Antibody Fv design against UniProt Q58102

The target was the protein with UniProt accession Q58102, possibly a single domain of it: LMDVHVLFSGGKDSSLSAVILKKLGYNPHLITINFGVIPSYKLAEETAKILGFKHKVITLDRKIVEKAADMIIEHKYPGPAIQYVHKTVLEILADEYSILADGTRRDDRVPKLSYSEIQSLEMRKNIQYITPLMGFGYKTLRHLASEFFILEEIKSGTKLSSDYEAEIRHILKERGESPEKYFPEHKQTRVVGLKKEI

The starting Fv, numbered sequentially along each chain, was: VH: EVQLVESGGGLVKPGGSLRLSCAASGFTFSDYYMSWVRQTPEKRLEWVAYISTSGSTIYFPDSVQGRFTISRDNAKNSLYLQMNSLRAEDTAVYYCAREPWYDEEYFDYWGQGTTVTVSS VL: DIVMTQTPLSLSVTPGQPASISCKSSQSLLHYQGKTYLNWYLQKPGQSPQLLIYEVSNRFSGVPDRFSGSGSGTDFTLKISRVEAEDVGVYYCMQSIQLPYTFGGGTKVEIK

The two are predicted to dock like this:
């Protein structure tokens, strides 16, 4: 039974990735990243308990998200900054864990590694990087999620959000920027219960 | 087939209250987010309330915040809009609208509407 | 709030001819994760609105292929390749990238 470390936000996609990996015979260990700006990991902790997977919060250097904020202010668009943070997180985790996964979907743009970036990461770090949702279309993912999860919505960037956005929004606010200028107040979906056993 | 049927509209004086209902059938109601959308006499569309599948998350635009409340009864497949302190600008046809839950932020089915008229 | 501006306000079309409706938003509807949250509705005379196009270009179930959507960022277009009598009504664009959801003012399409 191979251990896999799953980047985990508590959202539907990272949760579904963990479930699929469990069904495939892996032993999922959920990892939520924090940068020490705000306690953004709390919803992910709750969801991990609901799912019944081991969960760990790893705090990384705040400078990573400080640089992301710099990039957003300079370029007036958050995509490259979010991509930078995700890649940096994967590089750091690859030094510790030999099998990494996340909730990246086929239809995602950011954060998402290209095929060549995946090959580079795997070769340089001698790891496997698994994106279990990449093989499924949107309709199939919707069906699978509806079979397993009870979902609720929260606004993006709330204090309780476990994605990179929440802490970056906070830094932008500290700097006198309006985070809404760069990050829309978009609804995000959270897993709050299970419909059937995993 | 998906059906959404609104009721409870009528004539009401400014400052009055009215409770709208929406009866849902043909789908698993508890799996969907629900909204109320109104259409003014000038034919402009305005979103006015949102409620999550369980009812735990609720949003309103500023124009109705504090005056309207939204609720649902999943056992009865019913959505409700309580409108208090009504104003002339609340005159509209009110639709209940269904929103898919998974990354699909649009209204895929709408009811027939119920008319609310606020006038002296 | 995101302001949605539609042009023209009305459009008279000879049956069988194309029609084009513009929708512009006051800020980008592209989410940095890759989706663009622009939707189109048709309200036929005496009916409630119905979904035509979601996420810029995806036709909803049952919508004829003569309807197509395009655009990016802040500029969007709905096209009807050959207008039919049943296409008469008011067309609305809507942004759903953020709350409050907001609609365009509508474009009335008539047959001349």

All structures and outcomes here are computed predictions, with no binding measurements behind them.

The first trial made L:I97K (H: and L: mark the binder's heavy and light chains; unprefixed residues are the target's). L:Ile97 had rested against Pro184 and hydrogen-bonded through its backbone to His186. The variant ranked lower than the start, which remained the template, meaning the best design so far. No reliable complex emerged, but a charged lysine may be a poor partner for a nonpolar proline ring.

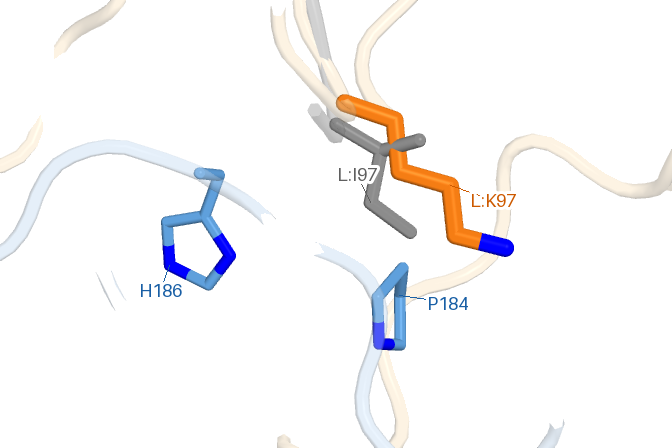
L:I97K near Pro184 and His186, with the old side chain gray, the new one orange and target residues blue. Each close-up shows one of several predicted models, with close polar atoms joined by dashes; the description keeps to bonds found in a majority of the models.

Trial 2 combined H:D31Y + L:K35R. H:Asp31 had formed a salt bridge with Lys195, while L:Lys35 lay near the similarly charged Arg105. The pair was less likely to bind, by the model, and its placement was uncertain. Tyrosine cannot keep that salt bridge, which may have contributed.

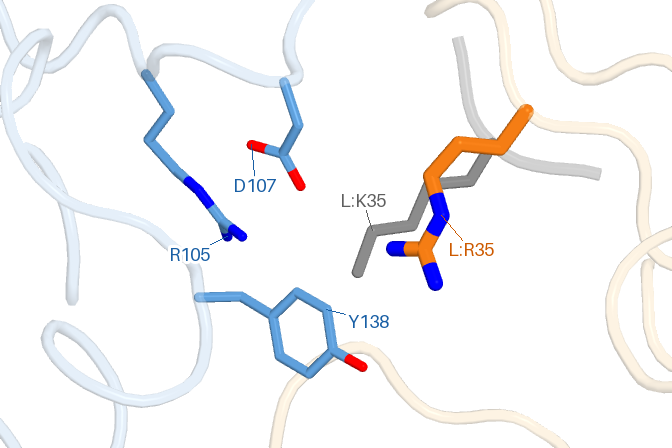
L:K35R with Arg105, Asp107 and Tyr138.

Trial 3 made H:E104S + L:K35R. H:Glu104 had touched Tyr138 and Arg142, with a hydrogen bond to the first and a salt bridge to the second. The pair was predicted to be tolerated, ranking about level, and the template stayed. Without a dependable structure, the contacts could not explain why.

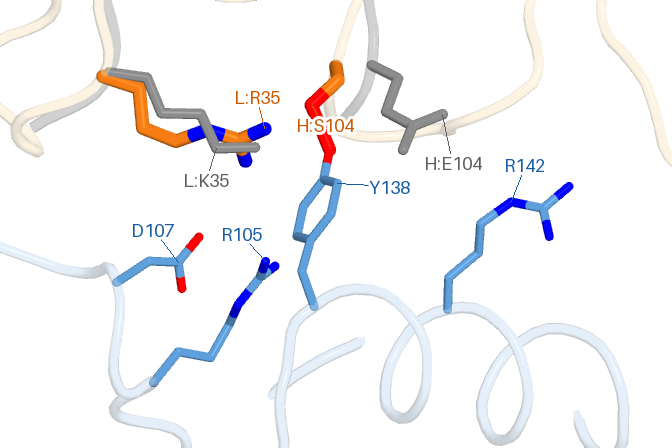
H:E104S + L:K35R among Arg105, Asp107, Tyr138 and Arg142.

Trial 4 applied L:K35R alone, beside Arg105. It ranked slightly higher and became the template. The like-charge pairing persisted, and L:Tyr32 gained contact with Tyr77, leaving no clear local explanation. By comparison, H:D31Y was the likely liability in trial 2, whereas H:E104S had cost little.

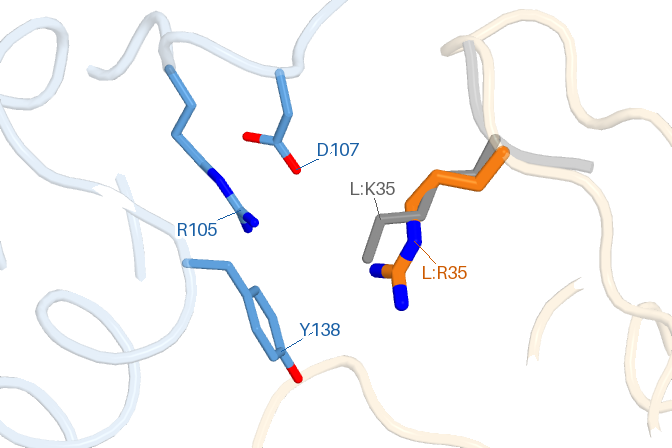
L:K35R beside Arg105, Asp107 and Tyr138.

Trial 5 introduced H:Y33K + H:D103W. H:Tyr33 had lain against Glu153, and H:Asp103 had formed salt bridges with Lys12 and Arg105. The combination was predicted to be severely damaging and gave no trustworthy pose. A bulky, neutral tryptophan probably suited those two positive charges poorly, although losing the tyrosine ring may also have mattered.

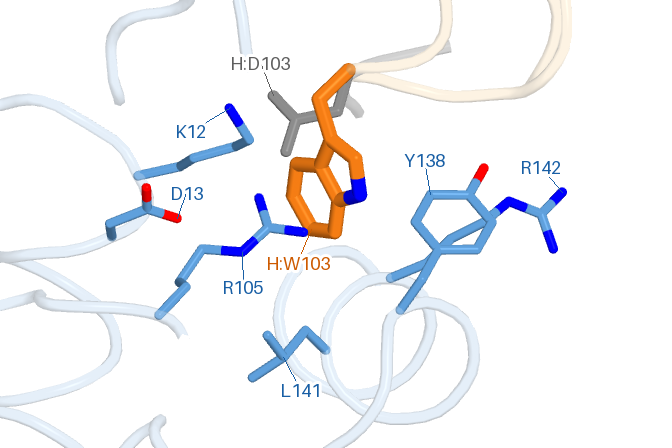
H:D103W amid Lys12, Asp13, Arg105 and Tyr138.

In trial 6 came L:Q33R + L:E55K. L:Gln33 had shared a backbone hydrogen bond with Arg109, and L:Glu55 had no lasting target contact. The pair was predicted to stabilize the complex and was carried forward. L:Arg33 kept the backbone bond and added a salt bridge to Asp108, while L:Arg35 now paired with both Asp107 and Asp108. Extra positive charge plausibly suited this acidic stretch of loop, though neither replacement was tested alone.

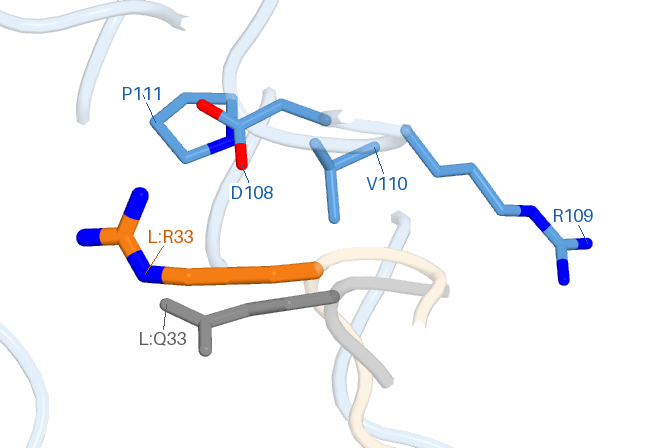
L:Q33R alongside Asp108, Arg109 and Val110.

Trial 7, H:T57R, replaced a threonine that hydrogen-bonded to Glu152. It ranked lower and could not be placed with confidence. Despite the nearby acids, arginine may have been too long for a spot where a short polar group fitted.

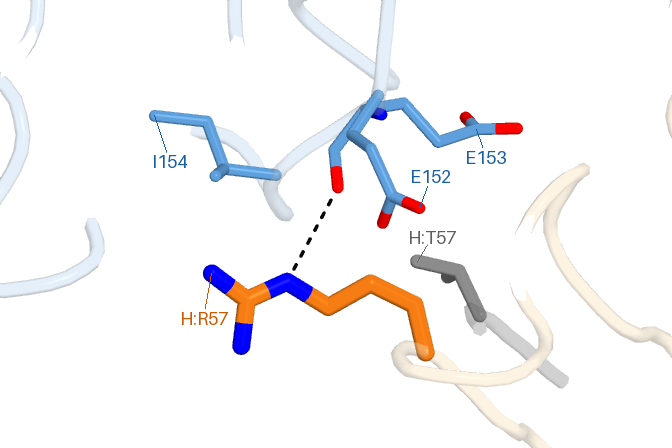
H:T57R near Glu152, Glu153 and Ile154.

Trial 8 paired L:I97H + L:L99Y. L:Ile97 had contacted Pro184 and His186, and L:Leu99 had leaned on Lys155 and Lys187. The model rated this variant less likely to bind. L:His97 still met Pro184 but lacked the backbone bond to His186. L:Tyr99 touched His186 and hydrogen-bonded to Glu185 and Lys187, but left Lys155, and L:His31 lost its contact with His186. The rings may have disturbed a fit that the new bonds could not make up for.

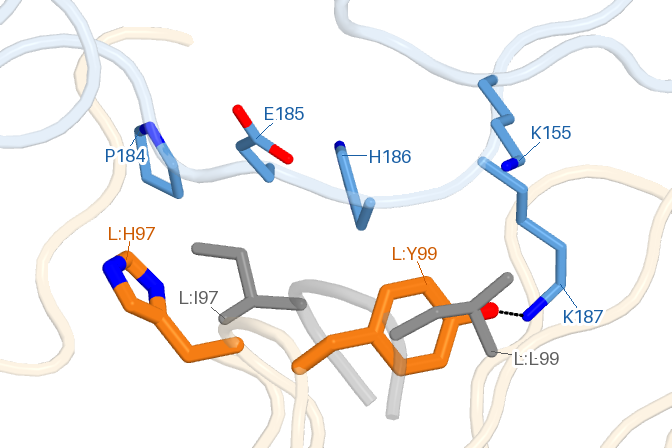
L:I97H + L:L99Y with Lys155 and Pro184 through Lys187.

Trial 9 made H:Y50W + L:R33Q. H:Tyr50 had hydrogen-bonded to Glu153, and L:Arg33 had engaged Asp108 and Arg109. Predicted to be slightly advantageous, the pair entered the template. H:Trp50 lay against Glu153 and Lys187, and H:Glu105 gained a salt bridge to Lys187. The restored L:Gln33 made backbone bonds to Arg109 and Val110. The broader ring may have offset the lost Asp108 bridge, or that bridge may have mattered little.

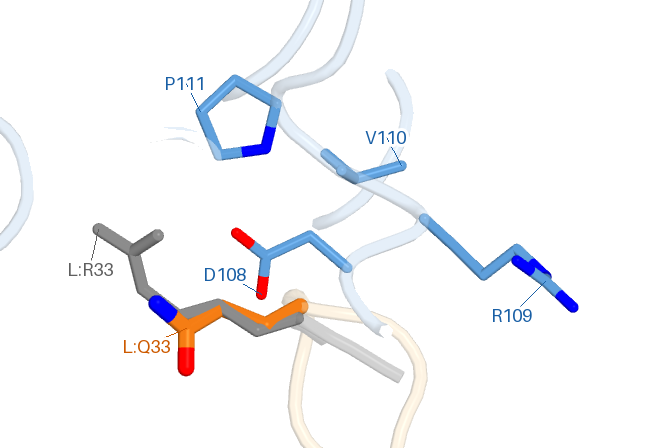
L:R33Q next to Asp108, Arg109 and Val110.

Trial 10 brought together H:S35N + H:Y102F + H:D103E. H:Ser35 had no regular target partner. H:Tyr102 had sat among Lys12, Arg105, Leu141 and Arg142 and hydrogen-bonded to Asp13, while H:Asp103 bridged Lys12 and Arg105. The ranking was essentially unchanged, so the template stayed. H:Asn35 made no steady contact, H:Phe102 lost the hydrogen bond but kept the packing and added Tyr138, and H:Glu103 retained both bridges. Preserving the ring and the charge apparently sufficed.

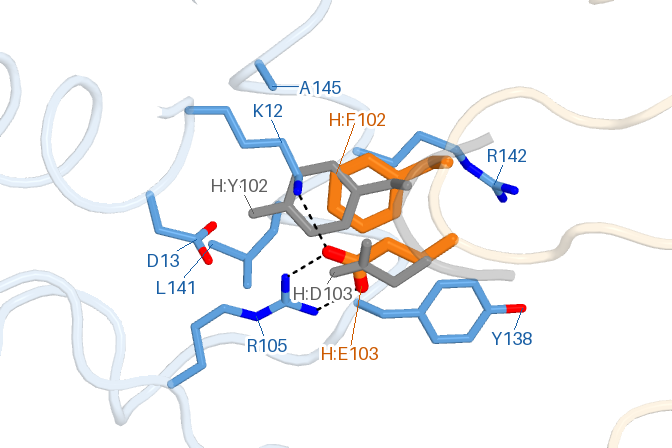
H:Y102F + H:D103E among Lys12, Asp13, Arg105, Tyr138 and Arg142.

Trial 11 tested H:S54R + H:T57N. In the template, H:Ser54 had no persistent contact and H:Thr57 rested on Glu153. The replacements were predicted to destabilize the complex. H:Arg54 reached Ile150 and H:Asn57 bonded to the Glu153 backbone, while H:Trp101 lost a hydrogen bond to Ser146. Together with trial 7, this suggested that the compact, branched threonine was hard to replace.

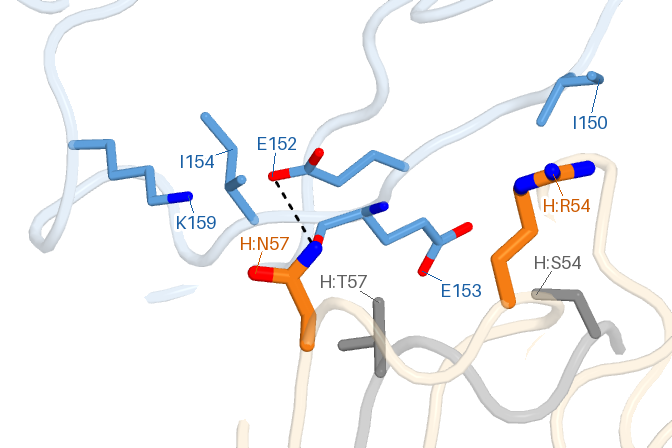
H:S54R + H:T57N near Ile150, Glu152 and Glu153.

Trial 12, H:S35N + H:S54R + H:D103E, changed two serines without steady contacts and the aspartate bridging Lys12 and Arg105. The set was predicted to be tolerated, with no real gain, and was not kept. H:Arg54 again touched Ile150 and H:Glu103 preserved the bridges, so merely reaching Ile150 seemed to add little.

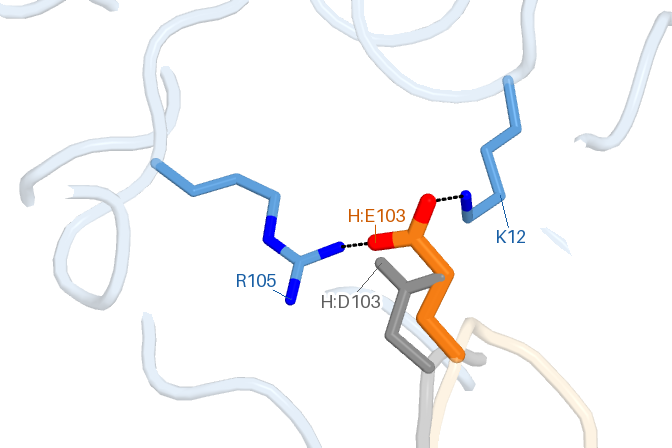
H:D103E with Lys12 and Arg105.

Trial 13 made H:W50Y + L:L30F. H:Trp50 had covered Glu153 and Lys187, and L:Leu30 had touched Tyr77. This design ranked lower. H:Tyr50 only grazed its two neighbors and the bridge from H:Glu105 to Lys187 disappeared, although L:Phe30 reached both Tyr77 and Arg109. That fitted a preference for tryptophan, as in trial 9, but the phenylalanine could have shared the blame.

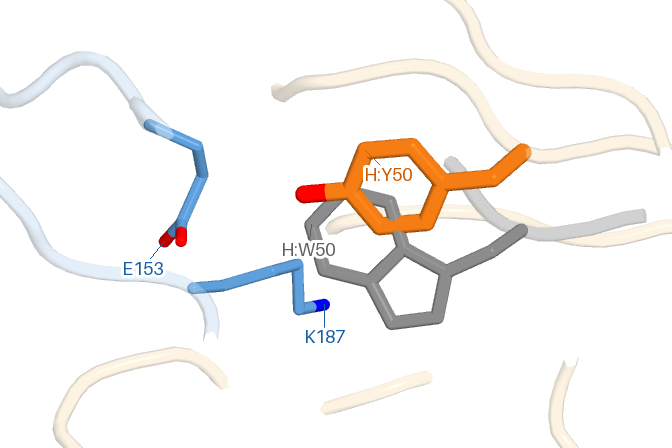
H:W50Y beside Glu153 and Lys187.

Trial 14 combined H:S52N + H:S54R. H:Ser52 had only brushed Glu153, and H:Ser54 had no stable partner. By the model, the variant was far more likely to bind, and it became the template. H:Asn52 pressed against Glu153 and hydrogen-bonded to it, while H:Arg54 lay on Ile150 and bonded to the Leu151 backbone. Since earlier variants with H:Arg54 had brought no gain, the asparagine probably supplied a grip of its own and may have helped position the arginine.

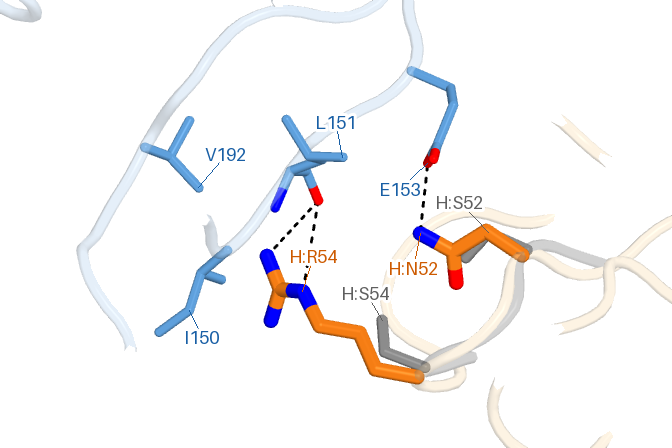
H:S52N + H:S54R with Ile150, Leu151, Glu153 and Val192.

Trial 15 introduced H:Y59H + L:Q98K. H:Tyr59 had bonded to the Glu153 backbone and lain along Lys155, and L:Gln98 had touched Glu185 and bonded to its backbone. The pair was predicted to destabilize the complex greatly, and no convincing arrangement was found. Histidine may have lacked tyrosine's reach, or lysine may have failed to reproduce glutamine's bond.

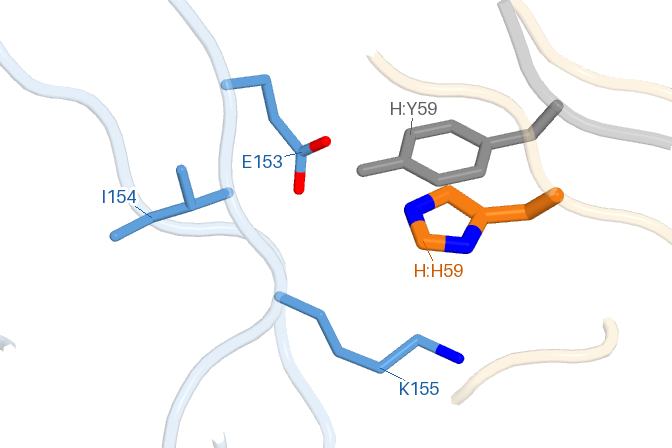
H:Y59H near Glu153, Ile154 and Lys155.

Trial 16 made H:S35N + H:N52S. H:Ser35 had no consistent contact, whereas H:Asn52 held Glu153. The variant ranked far lower. H:Ser52 no longer engaged the target, H:Arg54 lost its bond to Leu151, and H:Asp103 lost its bridge to Lys12. Because H:S35N had appeared in two tolerated combinations, removing H:Asn52 was the likelier cause.

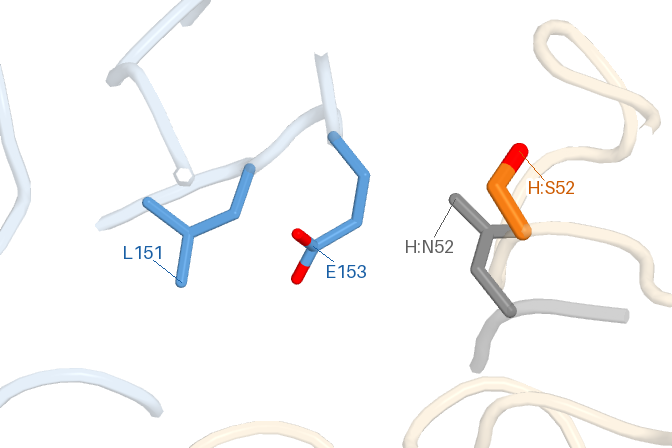
H:N52S beside Leu151 and Glu153.

The best design was the template from trial 14, carrying H:Y50W + H:S52N + H:S54R + L:K35R + L:E55K. It ranked far higher than the start and had a confidently predicted interface. Its sequence was: VH: EVQLVESGGGLVKPGGSLRLSCAASGFTFSDYYMSWVRQTPEKRLEWVAWINTRGSTIYFPDSVQGRFTISRDNAKNSLYLQMNSLRAEDTAVYYCAREPWYDEEYFDYWGQGTTVTVSS VL: DIVMTQTPLSLSVTPGQPASISCKSSQSLLHYQGRTYLNWYLQKPGQSPQLLIYKVSNRFSGVPDRFSGSGSGTDFTLKISRVEAEDVGVYYCMQSIQLPYTFGGGTKVEIK

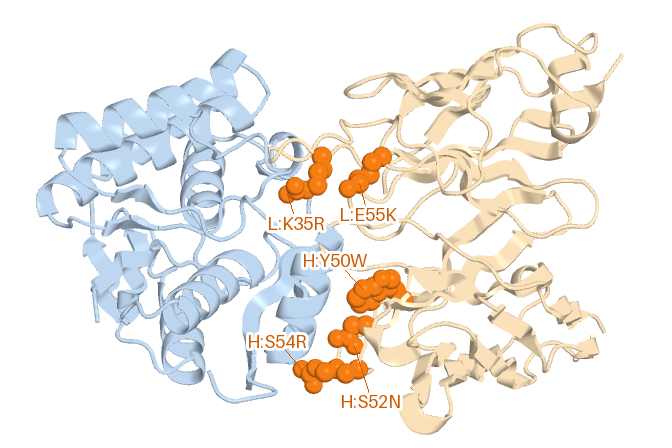
The final complex, with the target pale blue, the binder pale orange and side chains that differ from the start as orange spheres.

The predictions favored a close grip on the target strand from Ile150 to Lys155. That meant an amide at H:Asn52, accompanied by the long H:Arg54, a compact H:Thr57, and aromatic rings at H:Tyr33, H:Trp50 and H:Tyr59. Near Lys12 and Arg105, the favored designs kept a ring at H:102 (tyrosine or phenylalanine) and an acid at H:103 (aspartate or glutamate). On the light chain, the model preferred L:Arg35 near Asp107 and Asp108, with aliphatic L:Ile97 and L:Leu99 flanking the amide of L:Gln98 along Pro184 to Lys187.

Most of these preferences were inferred from combined replacements. Within that limit, the predictions argued against shrinking H:Asn52, enlarging H:Thr57, trading H:Asp31 or H:Asp103 for an aromatic residue, or putting lysine or rings at L:97 to L:99. An opposite charge nearby was not enough to justify a replacement, and the model tended to reward designs that added contacts while preserving existing packing and backbone hydrogen bonds.